A proline in a surface loop of the target, with a tyrosine next to it, sits where a strand and a helix of this 69-residue minibinder both meet the surface. The target is UDP-N-acetylmuramoyl-L-alanyl-D-glutamate synthetase from a Chloroflexota bacterium, possibly just one domain of it. All structures and binding outcomes here come from computation, and none has been measured.

Target: MRAGVEGFGGVPHRLELVRTWGGAAWYNDSIATAPERAIAAICAFDEPLVLLLGGRDKKLPWDELATLIHQRVDHVILFGEAADLIERAIRSQASERPYTLARCEDLRQAVQAVAEVVEPGDVVLLSPGGTSFDAFRDFAERGEQYRLWVNELS

Starting binder: MLKHDLRISFEVDGEQYELYVDAAKGDLEISPELPPRKALKIMRRFVKAIREAKDDEDARRRIEAILNE

Modelled complex:
Amino acid sequence: MRAGVEGFGGVPHRLELVRTWGGAAWYNDSIATAPERAIAAICAFDEPLVLLLGGRDKKLPWDELATLIHQRVDHVILFGEAADLIERAIRSQASERPYTLARCEDLRQAVQAVAEVVEPGDVVLLSPGGTSFDAFRDFAERGEQYRLWVNELS
Amino acid sequence: MLKHDLRISFEVDGEQYELYVDAAKGDLEISPELPPRKALKIMRRFVKAIREAKDDEDARRRIEAILNE
């Protein structure tokens, strides 16, 4: 499938466009198993962002990602083992820019919650910042399940 | 944006809730906790109302209008 050009939409689990649904572009960046990778993914978009963060923490700092979230992200949905830690990192910072933050039990519920609120022009971005081992075999399985659940939206 | 924190009481399905908005942190919290799907849906509308408001009183008015739909 992939031509010789890297990175744009054709690499599984790396900023992979899964579907346009509800007027929103749904991206799979399940490969983002560290906060620094989620930072890079956020910076790839200028559109309003609905960001899915979660998984298992690798004992890496979340402070820089939290700062960027306050600057660029409208809606944060947390899942998995790291959800409490990520929430604390985000809420520990001060920003007058209002945002939404919600926690879901797992990634499937996160997809369903986002599907009820997306608006045309949104980008929905799964760029977890944590590893997948709390619920999945690896990041590829996490990305495959995300893709499946997004494709099941009706 | 808001200059002061905002607190608004409201009812969902016969149960009482309070929206708290921390103006300095940009946080929106609803107590007691709503299910994530309901919480995200209503908070998205509240965030938009706050961002579009001219001042704190206008933000309150816009949120109250949403709650009275």
């Amino acid at each position: 499938m992939r031509a010789g050009v890297e990175g744009f939409g054709g690499v599984p689990h790396r900023l992979e466009l899964v579907r346009t649904w509800g007027g929103a572009a749904w991206y799979n960046d399940s490969i983002a198993t560290a906060p620094e990778r989620a930072i890079a993914a956020i910076c790839a978009f200028d559109e309003p962002l609905v960001l899915l963060l979660g998984g298992r923490d690798k004992k890496l700092p979340w402070d820089e990602l939290a700062t960027l979230i306050h600057q660029r992200v409208d809606h944060v949905i947390l899942f998995g083992e790291a959800a409490d830690l990520i929430e604390r990192a985000i809420r520990s910072q001060a920003s007058e820019r209002p945002y939404t933050l919600a926690r879901c039990e797992d990634l499937r519920q996160a997809v369903q919650a986002v599907a009820e609120v997306v608006e045309p022009g949104d980008v929905v971005l799964l760029s977890p910042g944590g590893t997948s081992f709390d619920a999945f075999r690896d990041f590829a399985e996490r990305g495959e399940q995300y893709r499946l659940w997004v494709n099941e939206l009706s | 944006m808001l200059k002061h924190d905002l607190r608004i009481s409201f009812e969902v399905d016969g149960e009482q809730y309070e929206l708290y908005v921390d103006a300095a942190k940009g946080d929106l919290e609803i107590s007691p906790e709503l299910p994530p799907r309901k919480a995200l849906k209503i908070m998205r509308r509240f965030v938009k109302a706050i961002r579009e408001a001219k001042d704190d009183e206008d933000a309150r008015r816009r949120i109250e209008a949403i709650l009275n739909e």

That proline and tyrosine are P98 and Y99. Residues numbered 70 or higher belong to the target, and the others named here to the binder. Each design is compared with the parent, meaning the best design up to that point.

## Design 1: I50V

I50, on the binder's first helix, rests against target P98. With valine there, predicted binding is much weaker, and no reliable bound arrangement emerges. The shorter side chain may fail to reach the ring, though that hardly explains so large a loss.

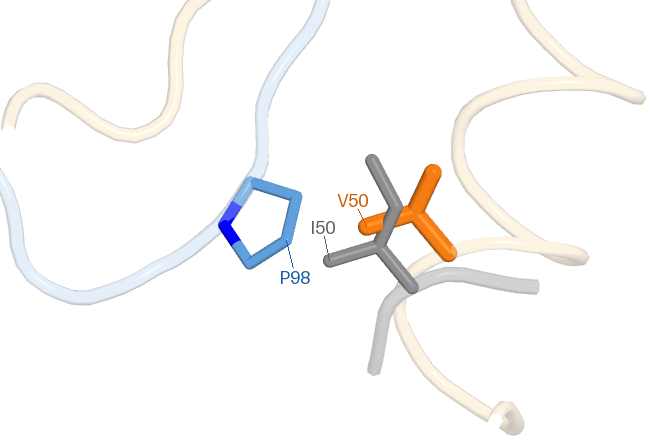
I50V beside target P98, with the old side chain gray, the new one orange and target residues blue. Here and below, any dashes link polar atoms that lie close in one sampled model; only those that persist from model to model count as bonds in the text.

## Design 2: L28F and R37G

L28, on the binder's third strand, grazes R91, P98 and Y99. Helix residue R37 lies against Q112, A113 and E116, forming a salt bridge with the last. The pair comes out far behind in the prediction, with no dependable placement. Added bulk or the lost salt bridge could be responsible.

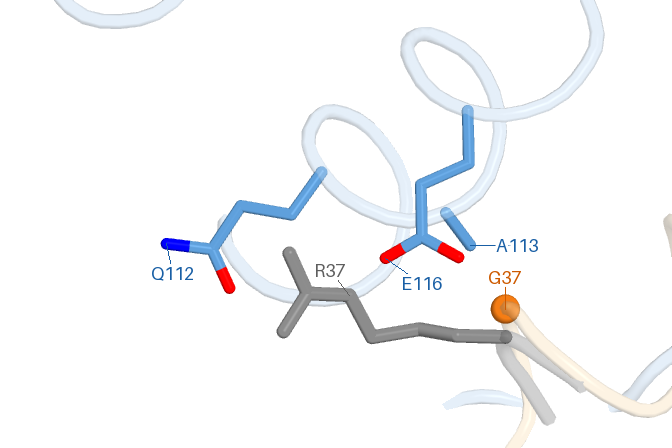
R37G with target Q112, A113 and E116.

## Design 3: G26D

G26, on the same strand, makes backbone hydrogen bonds with S95 and Y99. Aspartate is predicted to be very harmful, leaving the binding mode unresolved. Backbones this close probably leave little room for a side chain.

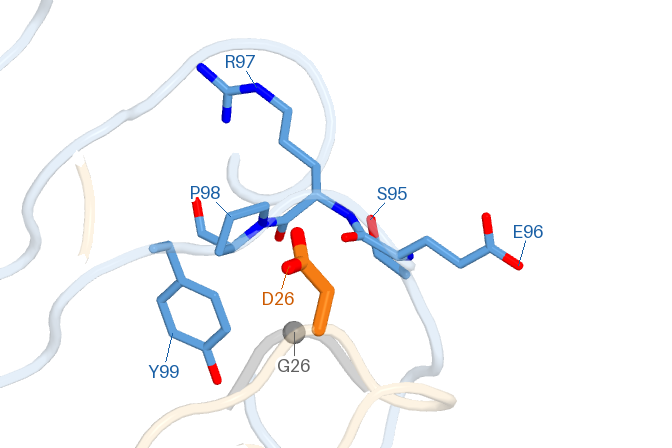
G26D overlaid on the parent's pose, with target S95 through Y99.

## Design 4: G26I and L40S

The backbone-bonded glycine changes along with helix residue L40, which nestles among I77, A113, V114 and V117. The combination is computed to be highly unfavorable and yields no trustworthy complex. Isoleucine could crowd the loop, and serine would cover little of the hydrophobic patch.

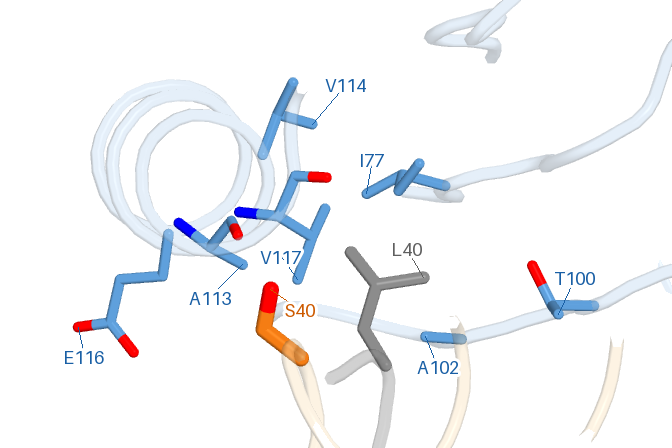
L40S overlaid on the parent's pose, near target I77, A113, V114 and V117.

## Design 5: L40N

This time the leucine on that patch changes alone. Predicted binding is far weaker, and the binder's position is uncertain. Asparagine is close to leucine in size, so the likely cost is burying an amide among side chains that cannot hydrogen-bond to it.

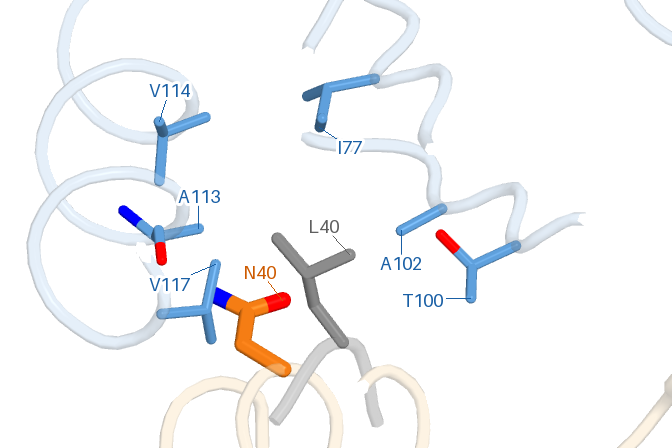
L40N overlaid on the parent's pose, near target I77, A113, V114 and V117.

## Design 6: K25N and G26M

Loop residue K25 hydrogen-bonds to the backbone of R91 and touches A94, while G26 pairs with the target's backbone. This design falls far behind in the prediction, without a settled pose. Asparagine may lack lysine's reach, or methionine may not fit.

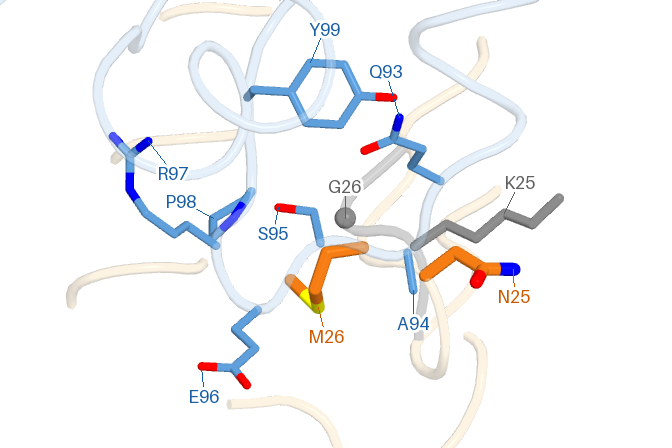
K25N and G26M with target Q93 through Y99.

## Design 7: A24K and I50K

A24, in the same binder loop, shares a backbone hydrogen bond with S95, and I50 contacts P98. The lysines together are predicted to be harmful, and no clear docking results. Extra positive charge near target R97 is one possible cause, but neither mutation is isolated.

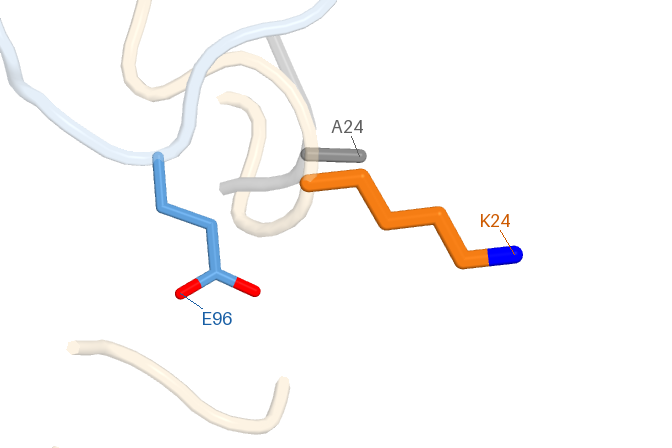
A24K overlaid on the parent's pose, with target E96.

## Design 8: L40M and R51H

L40 covers the hydrophobic patch. R51, further along the helix, forms a salt bridge with D74, hydrogen-bonds to the P98 backbone and lies against P98 and the like-charged R97. The change is computed to be strongly unfavorable, with no credible pose. Shorter and mostly neutral, histidine probably cannot replace those bonds, though the methionine may also contribute.

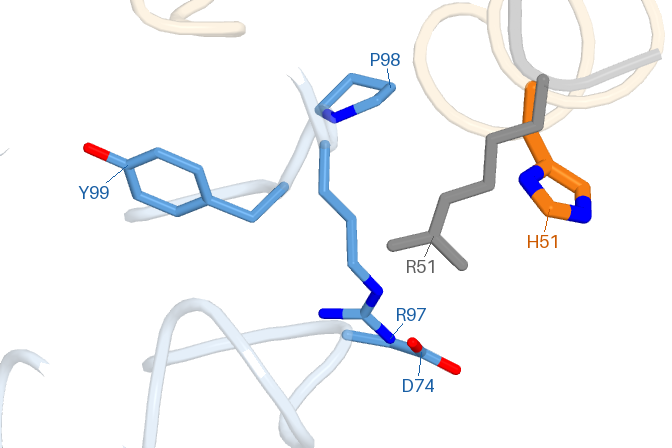
R51H overlaid on the parent's pose, with target D74, R97, P98 and Y99.

## Design 9: V47R

V47 points from the helix toward P98, Y99 and T100. Arginine makes predicted binding much weaker, and the binder cannot be placed reliably. This sheltered spot probably suits a nonpolar group better than a charge that needs water or partners.

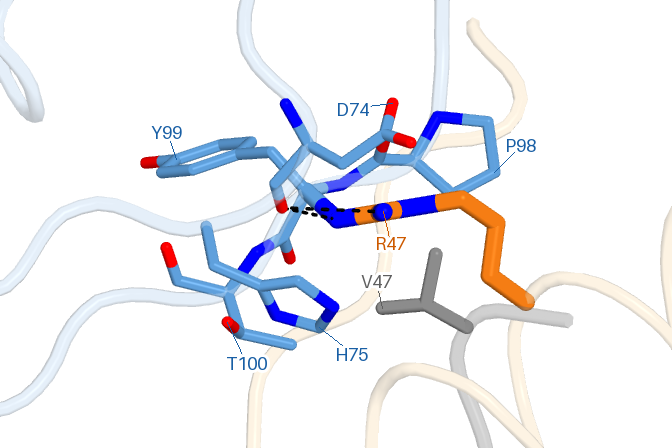
V47R with target D74, H75, P98, Y99 and T100.

## Design 10: L28R

L28 only brushes R91, P98 and Y99. Replacing it is nonetheless predicted to be very harmful, with no well-defined complex. Such light contacts explain little, although arginine might repel R91 or disturb the binder's own core.

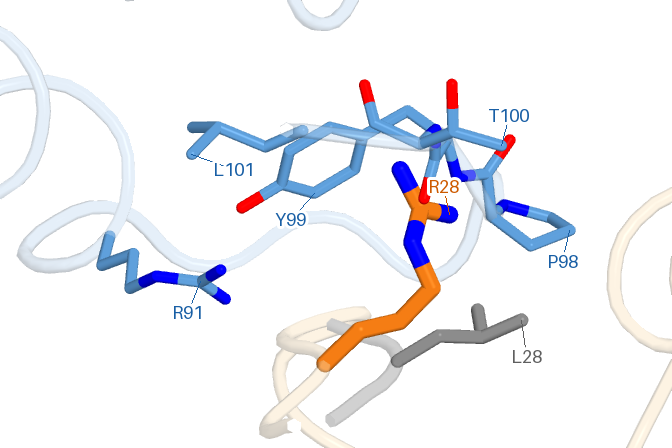
L28R overlaid on the parent's pose, near target R91, P98 and Y99.

## Design 11: D27E and L28F

Strand residue D27 forms a salt bridge with R91 and both touches and hydrogen-bonds to Y99, while L28 sits at the edge of contact. The pair comes out far behind in the prediction, its placement uncertain. Both side chains grow, which may crowd the strand. The starting design is still the parent.

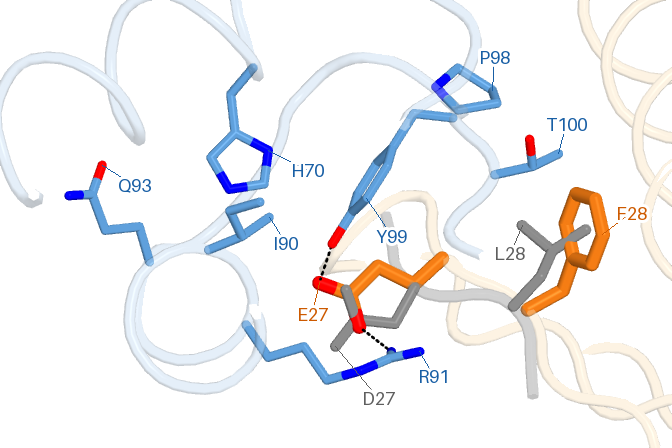
D27E and L28F near target R91, P98 and Y99.

## Design 12: R37G and M43Q

R37 holds the salt bridge to E116, and helix residue M43 leans on T100. Predicted binding is much stronger, so this becomes the parent.

Q43 keeps the T100 contact and adds a hydrogen bond to the backbone of L101, while G37 scarcely reaches A113 and E116. Binder R44 settles against V117, and the contacts of K41 with V117, V47 with T100 and I50 with P98 fade. An amide satisfying the edge of a target strand is a plausible source of the gain, but neither mutation is tested alone. The R37 salt bridge is dispensable here, which casts suspicion on L28F in design 2.

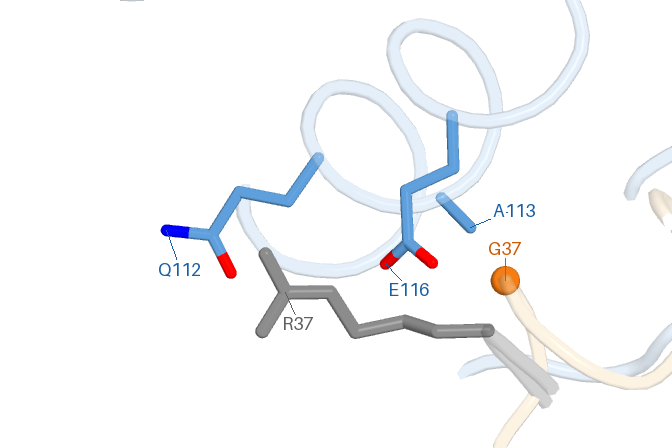
R37G with target Q112, A113 and E116.

## Design 13: D27S and E29D

D27 bonds with R91 and Y99, while its strand neighbor E29 now hardly reaches R91. This pair comes out ahead in the prediction and is carried forward.

The salt bridge to R91 passes to D29, and S27 rests on Y99 without the hydrogen bond. K25 trades its A94 contact for a backbone hydrogen bond with S95, and I50 returns to P98. One well-placed carboxylate may let the strand sit better than two competing ones.

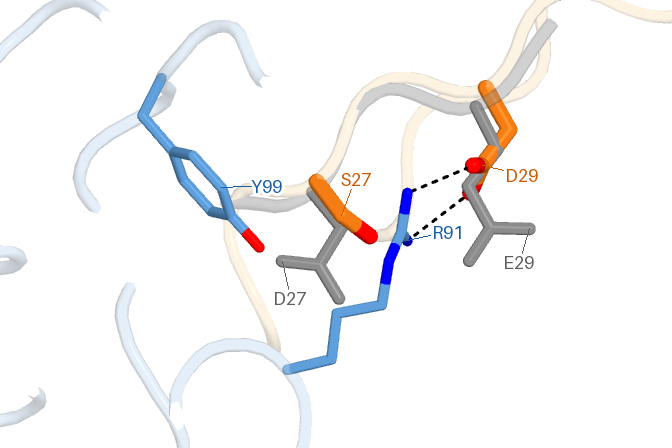
D27S and E29D with target R91 and Y99.

## Design 14: G26A and R44L

G26 still pairs with S95 and Y99. Helix residue R44 forms salt bridges with E119 and D122, hydrogen-bonds to H75 and the V117 backbone, and lies along H75, V117 and E119. The mutations are computed to be very unfavorable, leaving no reliable pose. Leucine can make none of those polar bonds, and even alanine may crowd position 26.

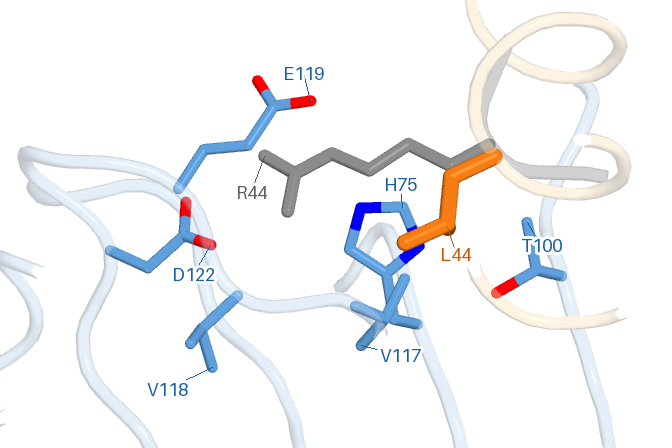
R44L overlaid on the parent's pose, near target H75, V117, E119 and D122.

## Design 15: K25L

K25 now hydrogen-bonds to the S92 backbone and pairs its own backbone with S95. Leucine is predicted to be very harmful. It only skims R91, Q93, A94, S95 and Y99. Lysine probably caps exposed carbonyls at the end of the target helix, which a hydrocarbon cannot do.

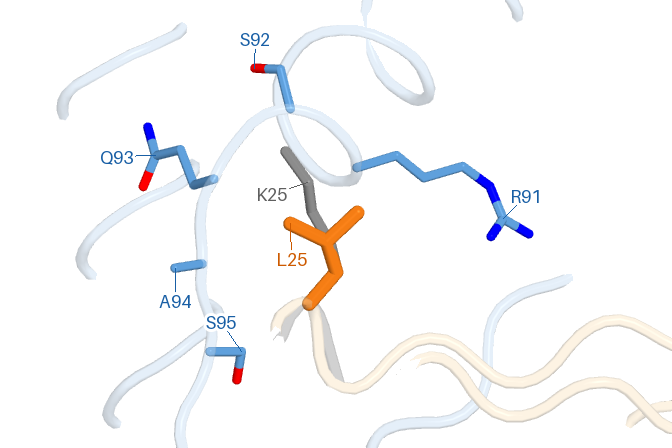
K25L with target R91 through S95.

## Design 16: P36D and R51L

P36, early in the binder helix, touches C104, and R51 bonds with D74 and the P98 backbone. Predicted binding drops sharply.

D36 finds no lasting partner, and L51 retains only nonpolar contact with P98. The Q43 hydrogen bond also goes, as do the contacts of M1 with P98 and L40 with I77. Changing both ends of the helix's contact face seems to loosen its middle.

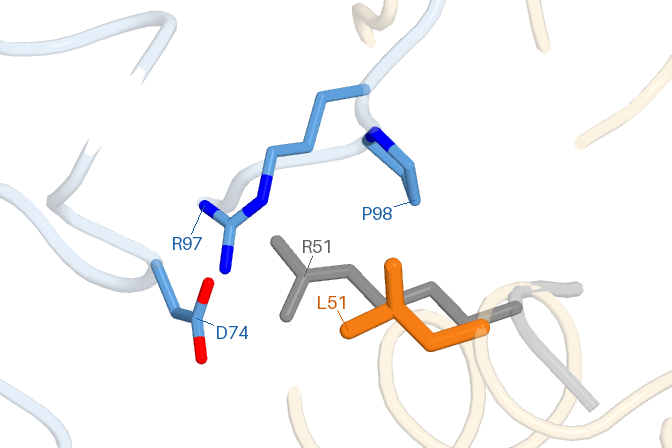
R51L with target D74, R97 and P98.

## Design 17: V47M

In this parent, V47 contacts P98, Y99 and T100. Methionine is computed to be favorable, and this design becomes the parent.

M47 keeps those partners and extends to D74 and H75. L28 now meets P98, while M1 leaves it and R44 loses its hydrogen bond to H75. Since arginine fared badly here in the starting design, the space appears to reward length when the side chain is uncharged.

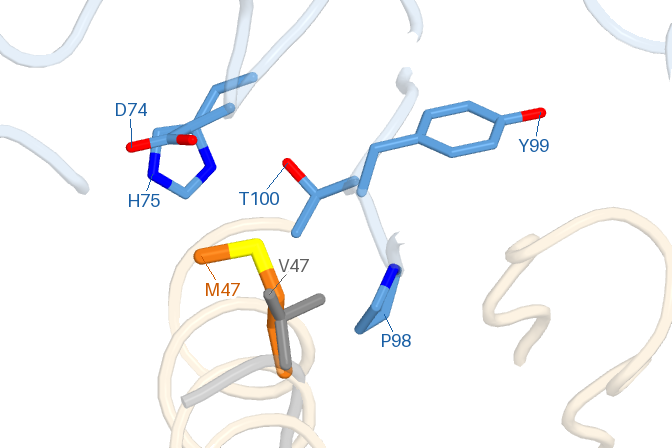
V47M with target D74, H75, P98, Y99 and T100.

## Design 18: K25L

With M47 in place, K25 hydrogen-bonds to the backbones of R91 and S92. Leucine comes out behind in the prediction, though by less than before. It makes only glancing contact with H70, R91, Q93, A94, S95 and Y99, again suggesting that the lost hydrogen bonds matter.

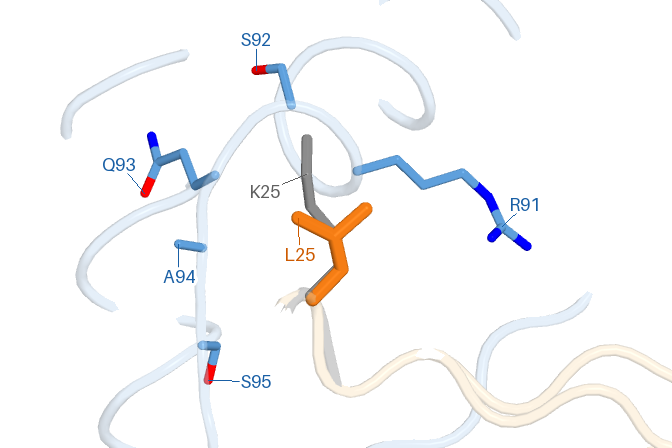
K25L with target R91 through S95.

## What the target wants

Design 17 is the best overall, carrying D27S, E29D, R37G, M43Q and V47M. Its predicted binding is much stronger than the starting design's, and its interface is modelled with confidence.

Final binder: MLKHDLRISFEVDGEQYELYVDAAKGSLDISPELPPGKALKIQRRFMKAIREAKDDEDARRRIEAILNE

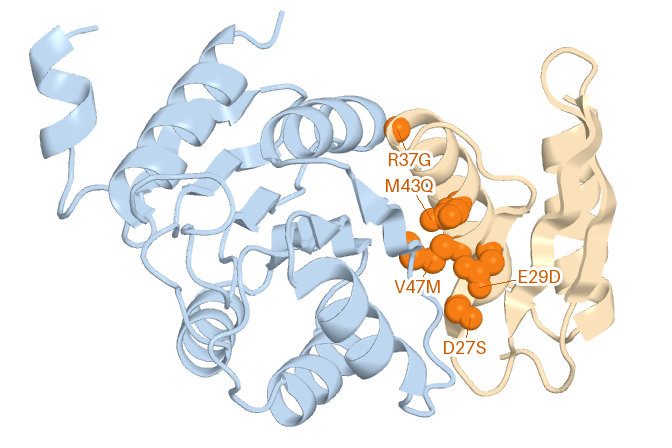
The final complex, with the target pale blue, the binder pale orange and side chains that differ from the start as orange spheres.

Along the binder's loop and strand, the predictions favor a close backbone fit to target S95 and Y99. That means glycine at 26 and lysine at 25 to reach the R91 and S92 carbonyls. Serine at 27 and aspartate at 29, tested only together, suit Y99 and R91, and leucine is the best residue tried at 28.

Along the helix, they favor leucine at 40 on the I77, A113 and V117 patch, methionine at 47 between H75 and P98, and isoleucine at 50. Glutamine at 43, introduced with glycine at 37, bonds to the L101 backbone. Arginines at 44 and 51 answer the target's acids, E119 and D122 for the first and D74 for the second, although each was replaced only alongside another mutation.

The predictions argue against a side chain at 26, a polar residue at 40, arginine at 28 or 47, shortening I50, and giving up lysine's hydrogen bonds at 25.